Reshaping a nanobody against POP5

The target was ribonuclease P/MRP protein subunit POP5 from Oomycota, possibly a single domain of it: MVRLKTRYLVVEATGSRKLAVKKEDILALIRESITKSYGDFGSGLSQYAFQVLYYNMKTRLAVIRCAREMCKMVETSLVFVTYVHNQDVSLRVARVCGKSSSVAYTQALL

The starting nanobody, numbered sequentially rather than by an antibody scheme, was: EVQLQESGGGLVQAGGSLRLSCAASGRTDSLRAMGWFRQAPGKEREFVAEILLLVGYPYYADSVKGRFTISRDNAKNTVYLQMNSLKPEDTAVYYCAAASYGKNRYGYWGQGTQVTVSS

Every structure and every change in binding described here was computed, and none was measured.

The first candidate carried Y57I/Y106N, and its predicted interaction with the target suffered badly. In the starting design, our initial template, Tyr57 of CDR2 lay against the target's helical Glu24, Asp25 and Ala28 and hydrogen-bonded to the side chain and backbone of Asp25. Tyr106 of CDR3 rested on the target's Asn86. Isoleucine has neither ring nor hydroxyl, which may have mattered, but the pair could not be placed reliably and the blame could not be divided.

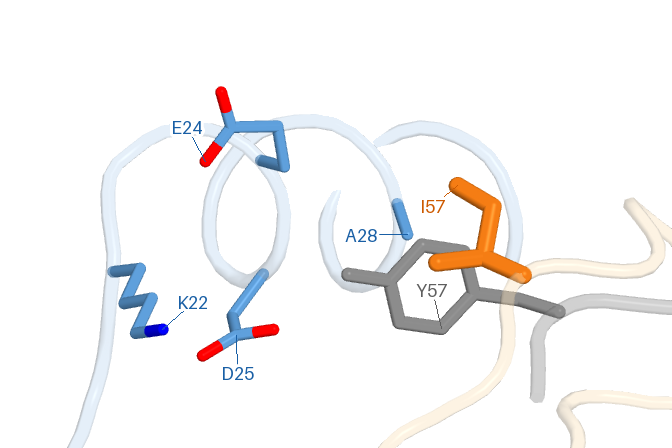
Y57I is shown near the target's Lys22, Glu24, Asp25 and Ala28, with the old side chain gray, the new one orange and target residues blue. Throughout, dashed lines are the polar contacts of just the one model drawn; only those that persist from model to model count as bonds in the text.

With A33S/E50Y, modelled binding deteriorated relative to the template. The binder's Ala33, in CDR1, had grazed the target's Tyr83, and serine made no lasting contact. In CDR2, Glu50 had only brushed the target's His85 and Asn86, whereas tyrosine packed against His85 and hydrogen-bonded to it. These added contacts did not explain the decline.

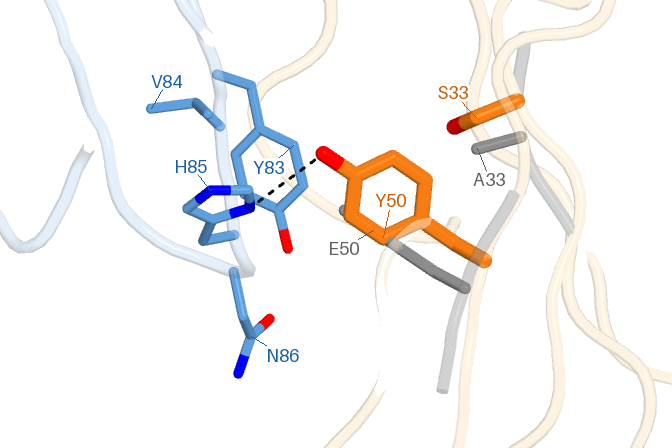
E50Y and A33S are shown with the target's Tyr83, Val84, His85 and Asn86.

Against the template, Y59H was predicted to make the nanobody a better binder, and it became the new template. Both rings at this CDR2 position leaned on the target's His85. The smaller histidine may have fitted that loop more comfortably, though the contacts revealed no difference.

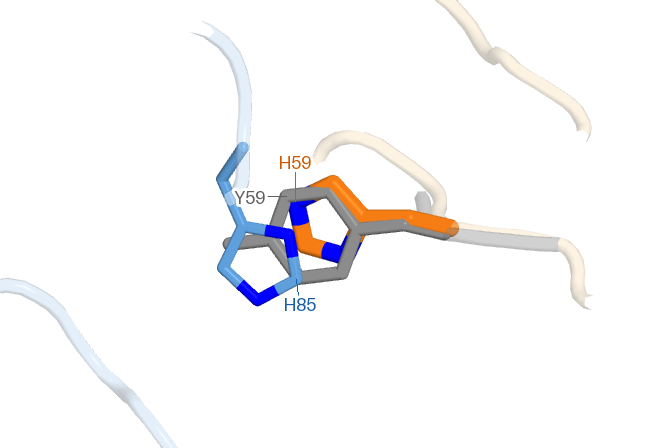
Y59H is shown beside the target's His85.

Once L54I/Y57G was introduced, the computed interaction weakened sharply, and no dependable binding geometry emerged. The binder's Leu54, in CDR2, had sat against the target's helical Glu32, Thr35 and Lys36. Isoleucine branches closer to the backbone and may have suited that surface less well, while glycine removed the Tyr57 side chain altogether. Either could have been responsible.

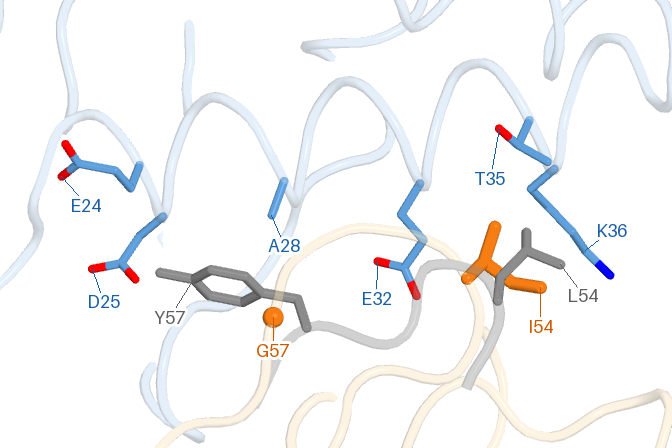
L54I and Y57G, superimposed on the earlier pose, are shown with the target's Glu24, Asp25, Ala28, Glu32, Thr35 and Lys36.

In the D29F/A99Q variant, predicted recognition of the target improved, and both substitutions were carried forward. The binder's position 29, in CDR1, had no persistent contact before or after. In CDR3, glutamine reached the target's Tyr83, which Ala99 had not. The binder's Arg32, in CDR1, also rearranged, trading its contacts with the Tyr83 side chain for a hydrogen bond to that residue's backbone, plus packing and a salt bridge with the target's Glu32. Meanwhile, the binder's Tyr106 left Asn86. The new charge pairing plausibly helped, but neither substitution could be credited alone.

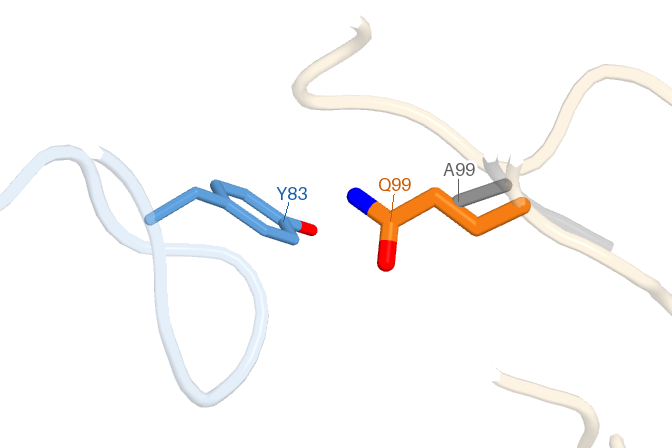
A99Q is shown beside the target's Tyr83.

With Y57R, the binder was expected to grip the target less well. Arginine still lay against the target's Glu24 and Ala28 and formed a salt bridge with Asp25, but lost tyrosine's packing and backbone hydrogen bond there. A positive charge looks natural beside acidic residues, yet this patch apparently preferred a rigid ring with a well-placed hydroxyl.

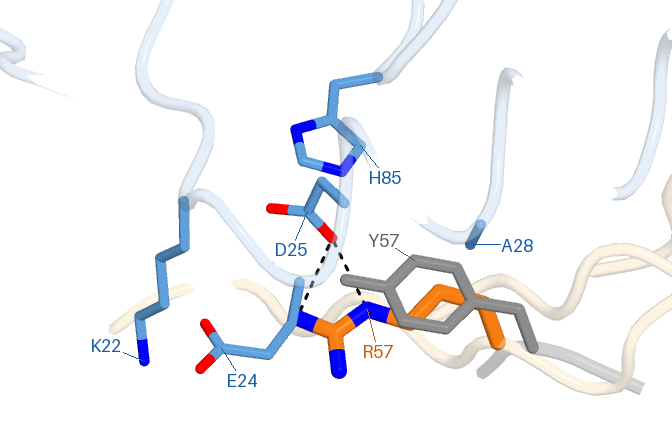
Y57R is shown with the target's Lys22, Glu24, Asp25, Ala28 and His85.

The predicted interaction between the target and the Y101W/N104R variant benefited, making this candidate the template. Both positions are in CDR3. Tyr101 had touched the target's Lys36, and the larger tryptophan covered Glu32 as well. Arg104 stayed against the target's Tyr83, exchanged asparagine's backbone hydrogen bond with that residue for a bond to the backbone of Asn86, and turned a hydrogen bond with Asp88 into a salt bridge. Broader packing and charge pairing could both have contributed.

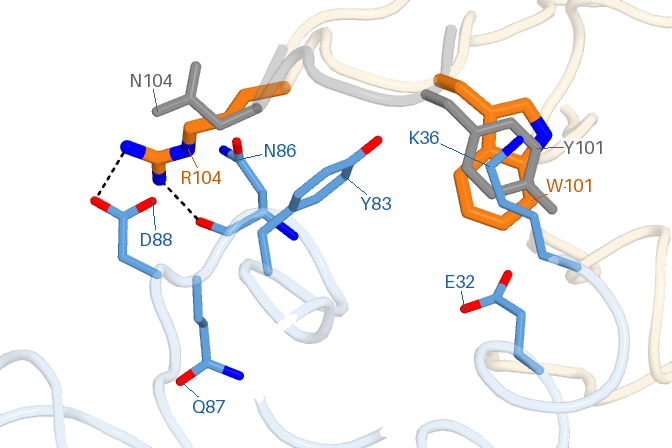
N104R and Y101W are shown with the target's Glu32, Lys36, Tyr83, Asn86, Gln87 and Asp88.

For L52F/V55T, both in CDR2, computed binding fell far below the template's. Leu52 by now scarcely reached the target's Glu32, while phenylalanine pressed on both Leu29 and Glu32 of the target. Threonine kept Val55's contact with Glu32 but lost the target's Arg31. The whole binder shifted, pulling its Leu54 off Glu32 and its Tyr57 off Glu24, and bringing its Lys65 near the target's like-charged Lys22. The bulky ring may have levered the loop out of place.

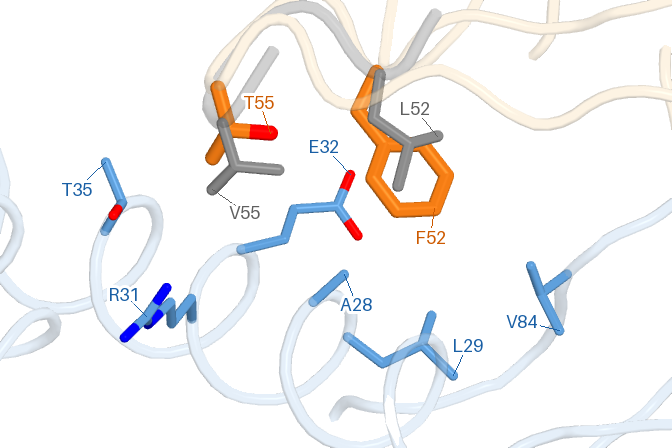
V55T and L52F are shown with the target's Ala28, Leu29, Arg31, Glu32, Thr35 and Val84.

Against the template, V55L/G102A was predicted to leave a poorer binder. Leucine added the target's Ala28 to valine's contacts with Arg31 and Glu32, but the neighbouring binder residue Leu54 lost Glu32. In CDR3, Gly102 had skimmed the target's Tyr83, and alanine made no stable contact. Crowding in CDR2 or the loss of glycine's flexibility might have been the cost.

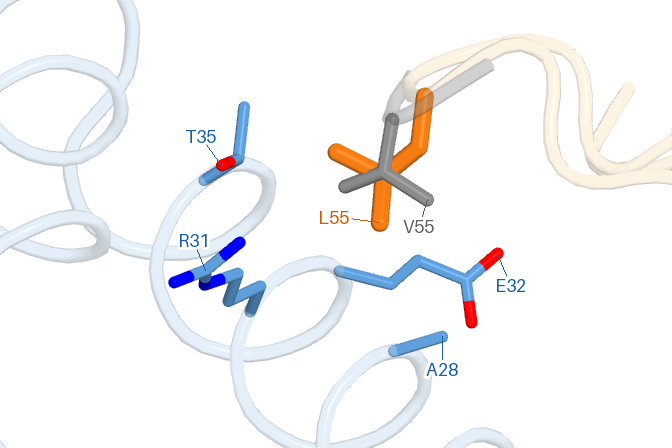
V55L is shown with the target's Ala28, Arg31, Glu32 and Thr35.

Once E50I/R104T was introduced, the predicted interaction weakened greatly, and the binder had no trustworthy placement. In the template, Glu50 now hydrogen-bonded to the target's His85, while Arg104 engaged Tyr83, Asn86 and Asp88. Isoleucine's side chain cannot hydrogen-bond, and threonine is short and uncharged, so the pair probably undermined the hold on this target loop from both positions.

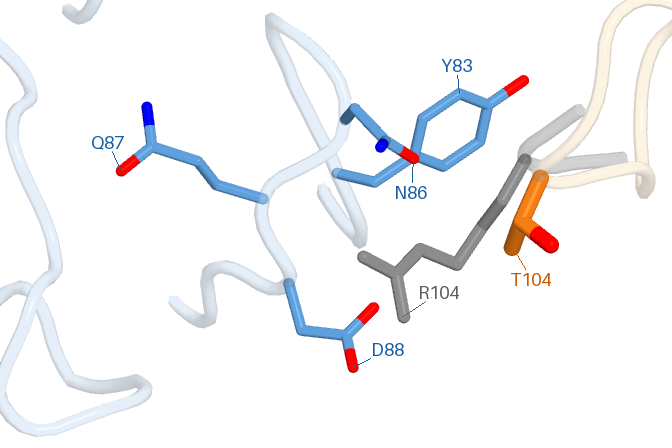
R104T, superimposed on the earlier pose, is shown with the target's Tyr83, Asn86, Gln87 and Asp88.

In the R32W variant, modelled recognition was far poorer than in the template. The binder's Arg32 had linked the target's helix and loop, pairing with Glu32 while lying against Tyr83 and bonding to its backbone. Tryptophan instead settled on the target's Leu29, Glu32 and Ser33. The binder moved, its Glu50 losing the bond to His85 and its Trp101 losing Glu32. Greasy bulk apparently could not replace that polar link.

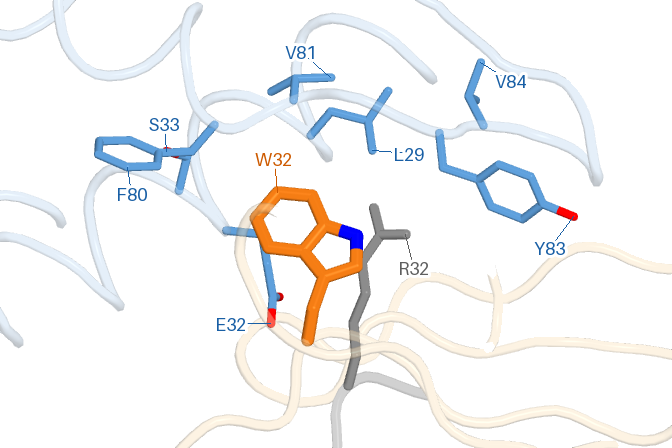
R32W is shown with the target's Leu29, Glu32, Ser33, Phe80, Val81, Tyr83 and Val84.

With R32I/R104H, the binder's predicted grip was much worse. Isoleucine touched only the target's Lys36, and histidine had no consistent partner. The salt bridges to the target's Glu32 and Asp88 both disappeared, and the binder slid much as it had with tryptophan, suggesting that losing Arg32 was at least part of the trouble.

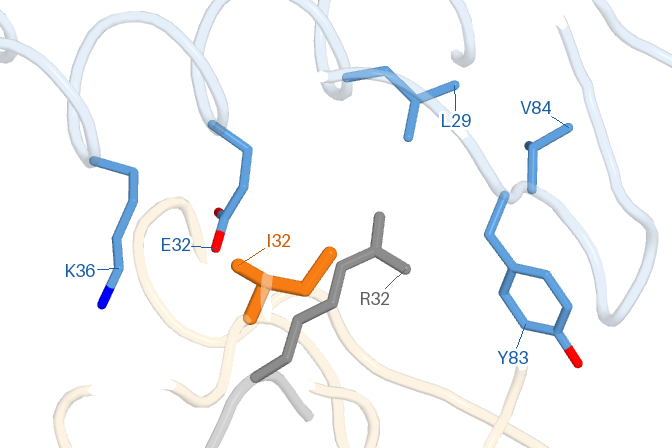
R32I is shown with the target's Leu29, Glu32, Lys36, Tyr83 and Val84.

The computed interaction between the target and the H59Y variant was essentially unaffected, and the template kept histidine. The restored tyrosine retained the target's His85, added Val84 and Asp25, and hydrogen-bonded to the latter, while the binder's Phe47 also met His85. These extra contacts brought no clear gain. Histidine's earlier advantage therefore seemed to depend on the surrounding sequence.

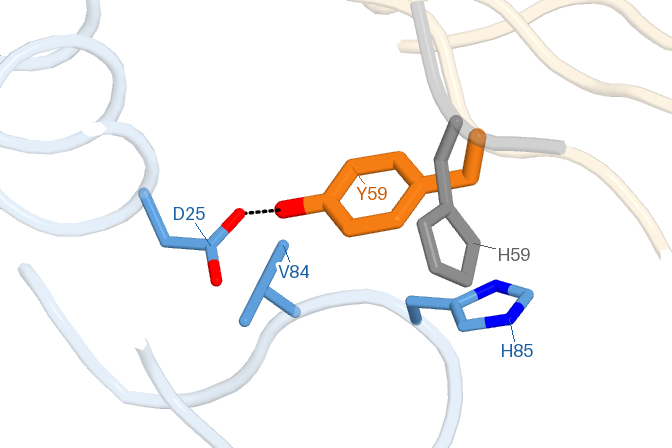
H59Y is shown with the target's Asp25, Val84 and His85.

For Y57V/Q99M, predicted binding deteriorated relative to the template. Methionine lay against the target's Tyr83 just as glutamine had. Valine kept only Ala28, giving up Glu24 and all of tyrosine's interactions with Asp25. That made position 57 the likelier cause, consistent with its other replacements.

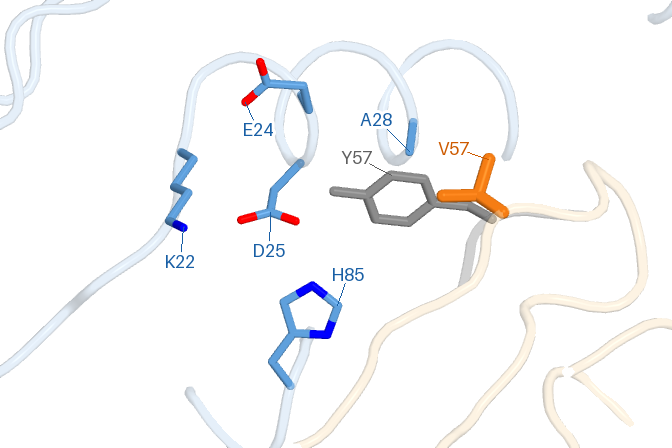
Y57V is shown with the target's Lys22, Glu24, Asp25, Ala28 and His85.

Against the template, R32F/E50Y was expected to give a far poorer binder. Phenylalanine touched the target's Glu32 but could not pair with its charge, and it lost Tyr83. Tyrosine rested on the target's His85 without the hydrogen bond that Glu50 had made. The binder shifted again, as it had with every uncharged replacement for its Arg32.

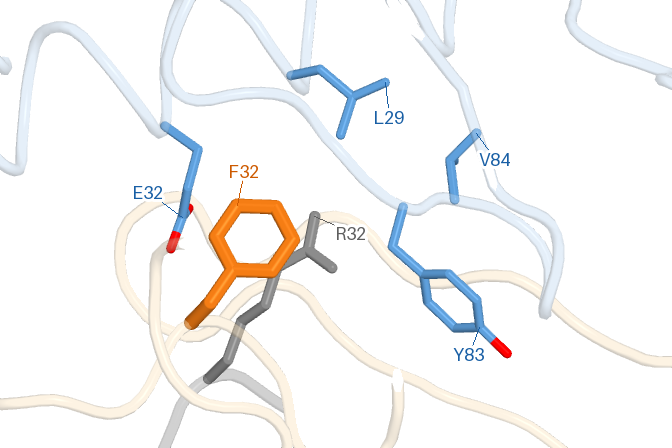
R32F is shown with the target's Leu29, Glu32, Tyr83 and Val84.

Once R32K was introduced, the modelled interaction weakened, though less severely than with those uncharged residues. Lysine preserved the packing and salt bridge with the target's Glu32 but lost both the packing and the backbone bond at Tyr83. Charge seemed to do part of the job, with arginine's longer, flat guanidinium end needed to hold the loop as well.

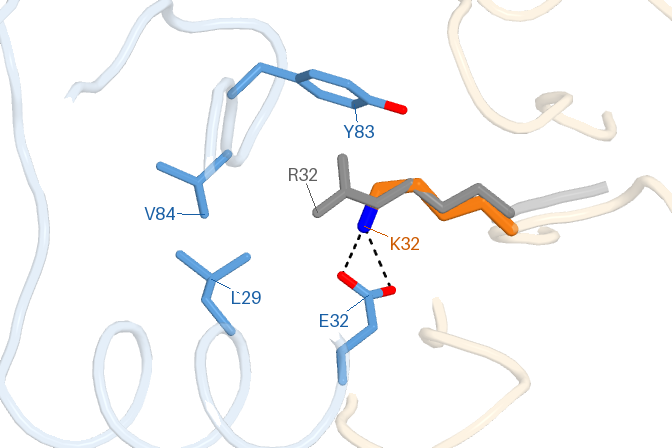
R32K is shown with the target's Leu29, Glu32, Tyr83 and Val84.

The best design overall carried D29F/Y59H/A99Q/Y101W/N104R, had a confidently modelled interface, and was predicted to bind far better than the starting nanobody. Its sequence was: EVQLQESGGGLVQAGGSLRLSCAASGRTFSLRAMGWFRQAPGKEREFVAEILLLVGYPHYADSVKGRFTISRDNAKNTVYLQMNSLKPEDTAVYYCAAQSWGKRRYGYWGQGTQVTVSS

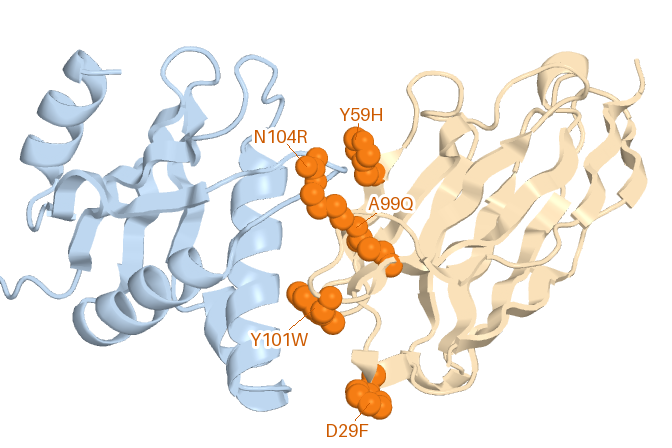
The final complex is shown with the target pale blue, the binder pale orange and the side chains that differ from the start as orange spheres.

So what did this target want? The predictions favored a binder that held both its helix, from Glu24 to Lys36, and its loop, from Tyr83 to Asp88. The clearest preferences were for arginine at binder position 32, linking the target's Glu32 to Tyr83, and tyrosine at 57, packing and hydrogen-bonding at Asp25.

The other preferences rested largely on paired substitutions. Along the helix, the predictions favored aliphatic Leu54 and Val55 and a broad aromatic Trp101 on the binder. At the loop, they favored a long, positive Arg104 facing Asp88, Glu50 accepting a hydrogen bond from His85, and Gln99 reaching Tyr83. Binder position 59 accepted either histidine or tyrosine in the final setting.

The things to avoid, by these predictions, were hydrophobic replacements for the binder's Arg32, loss of the ring at 57 and, less certainly, extra bulk at 50, 52 or 55. New contacts were no guarantee of better predicted binding, especially when they displaced the polar interactions holding helix and loop.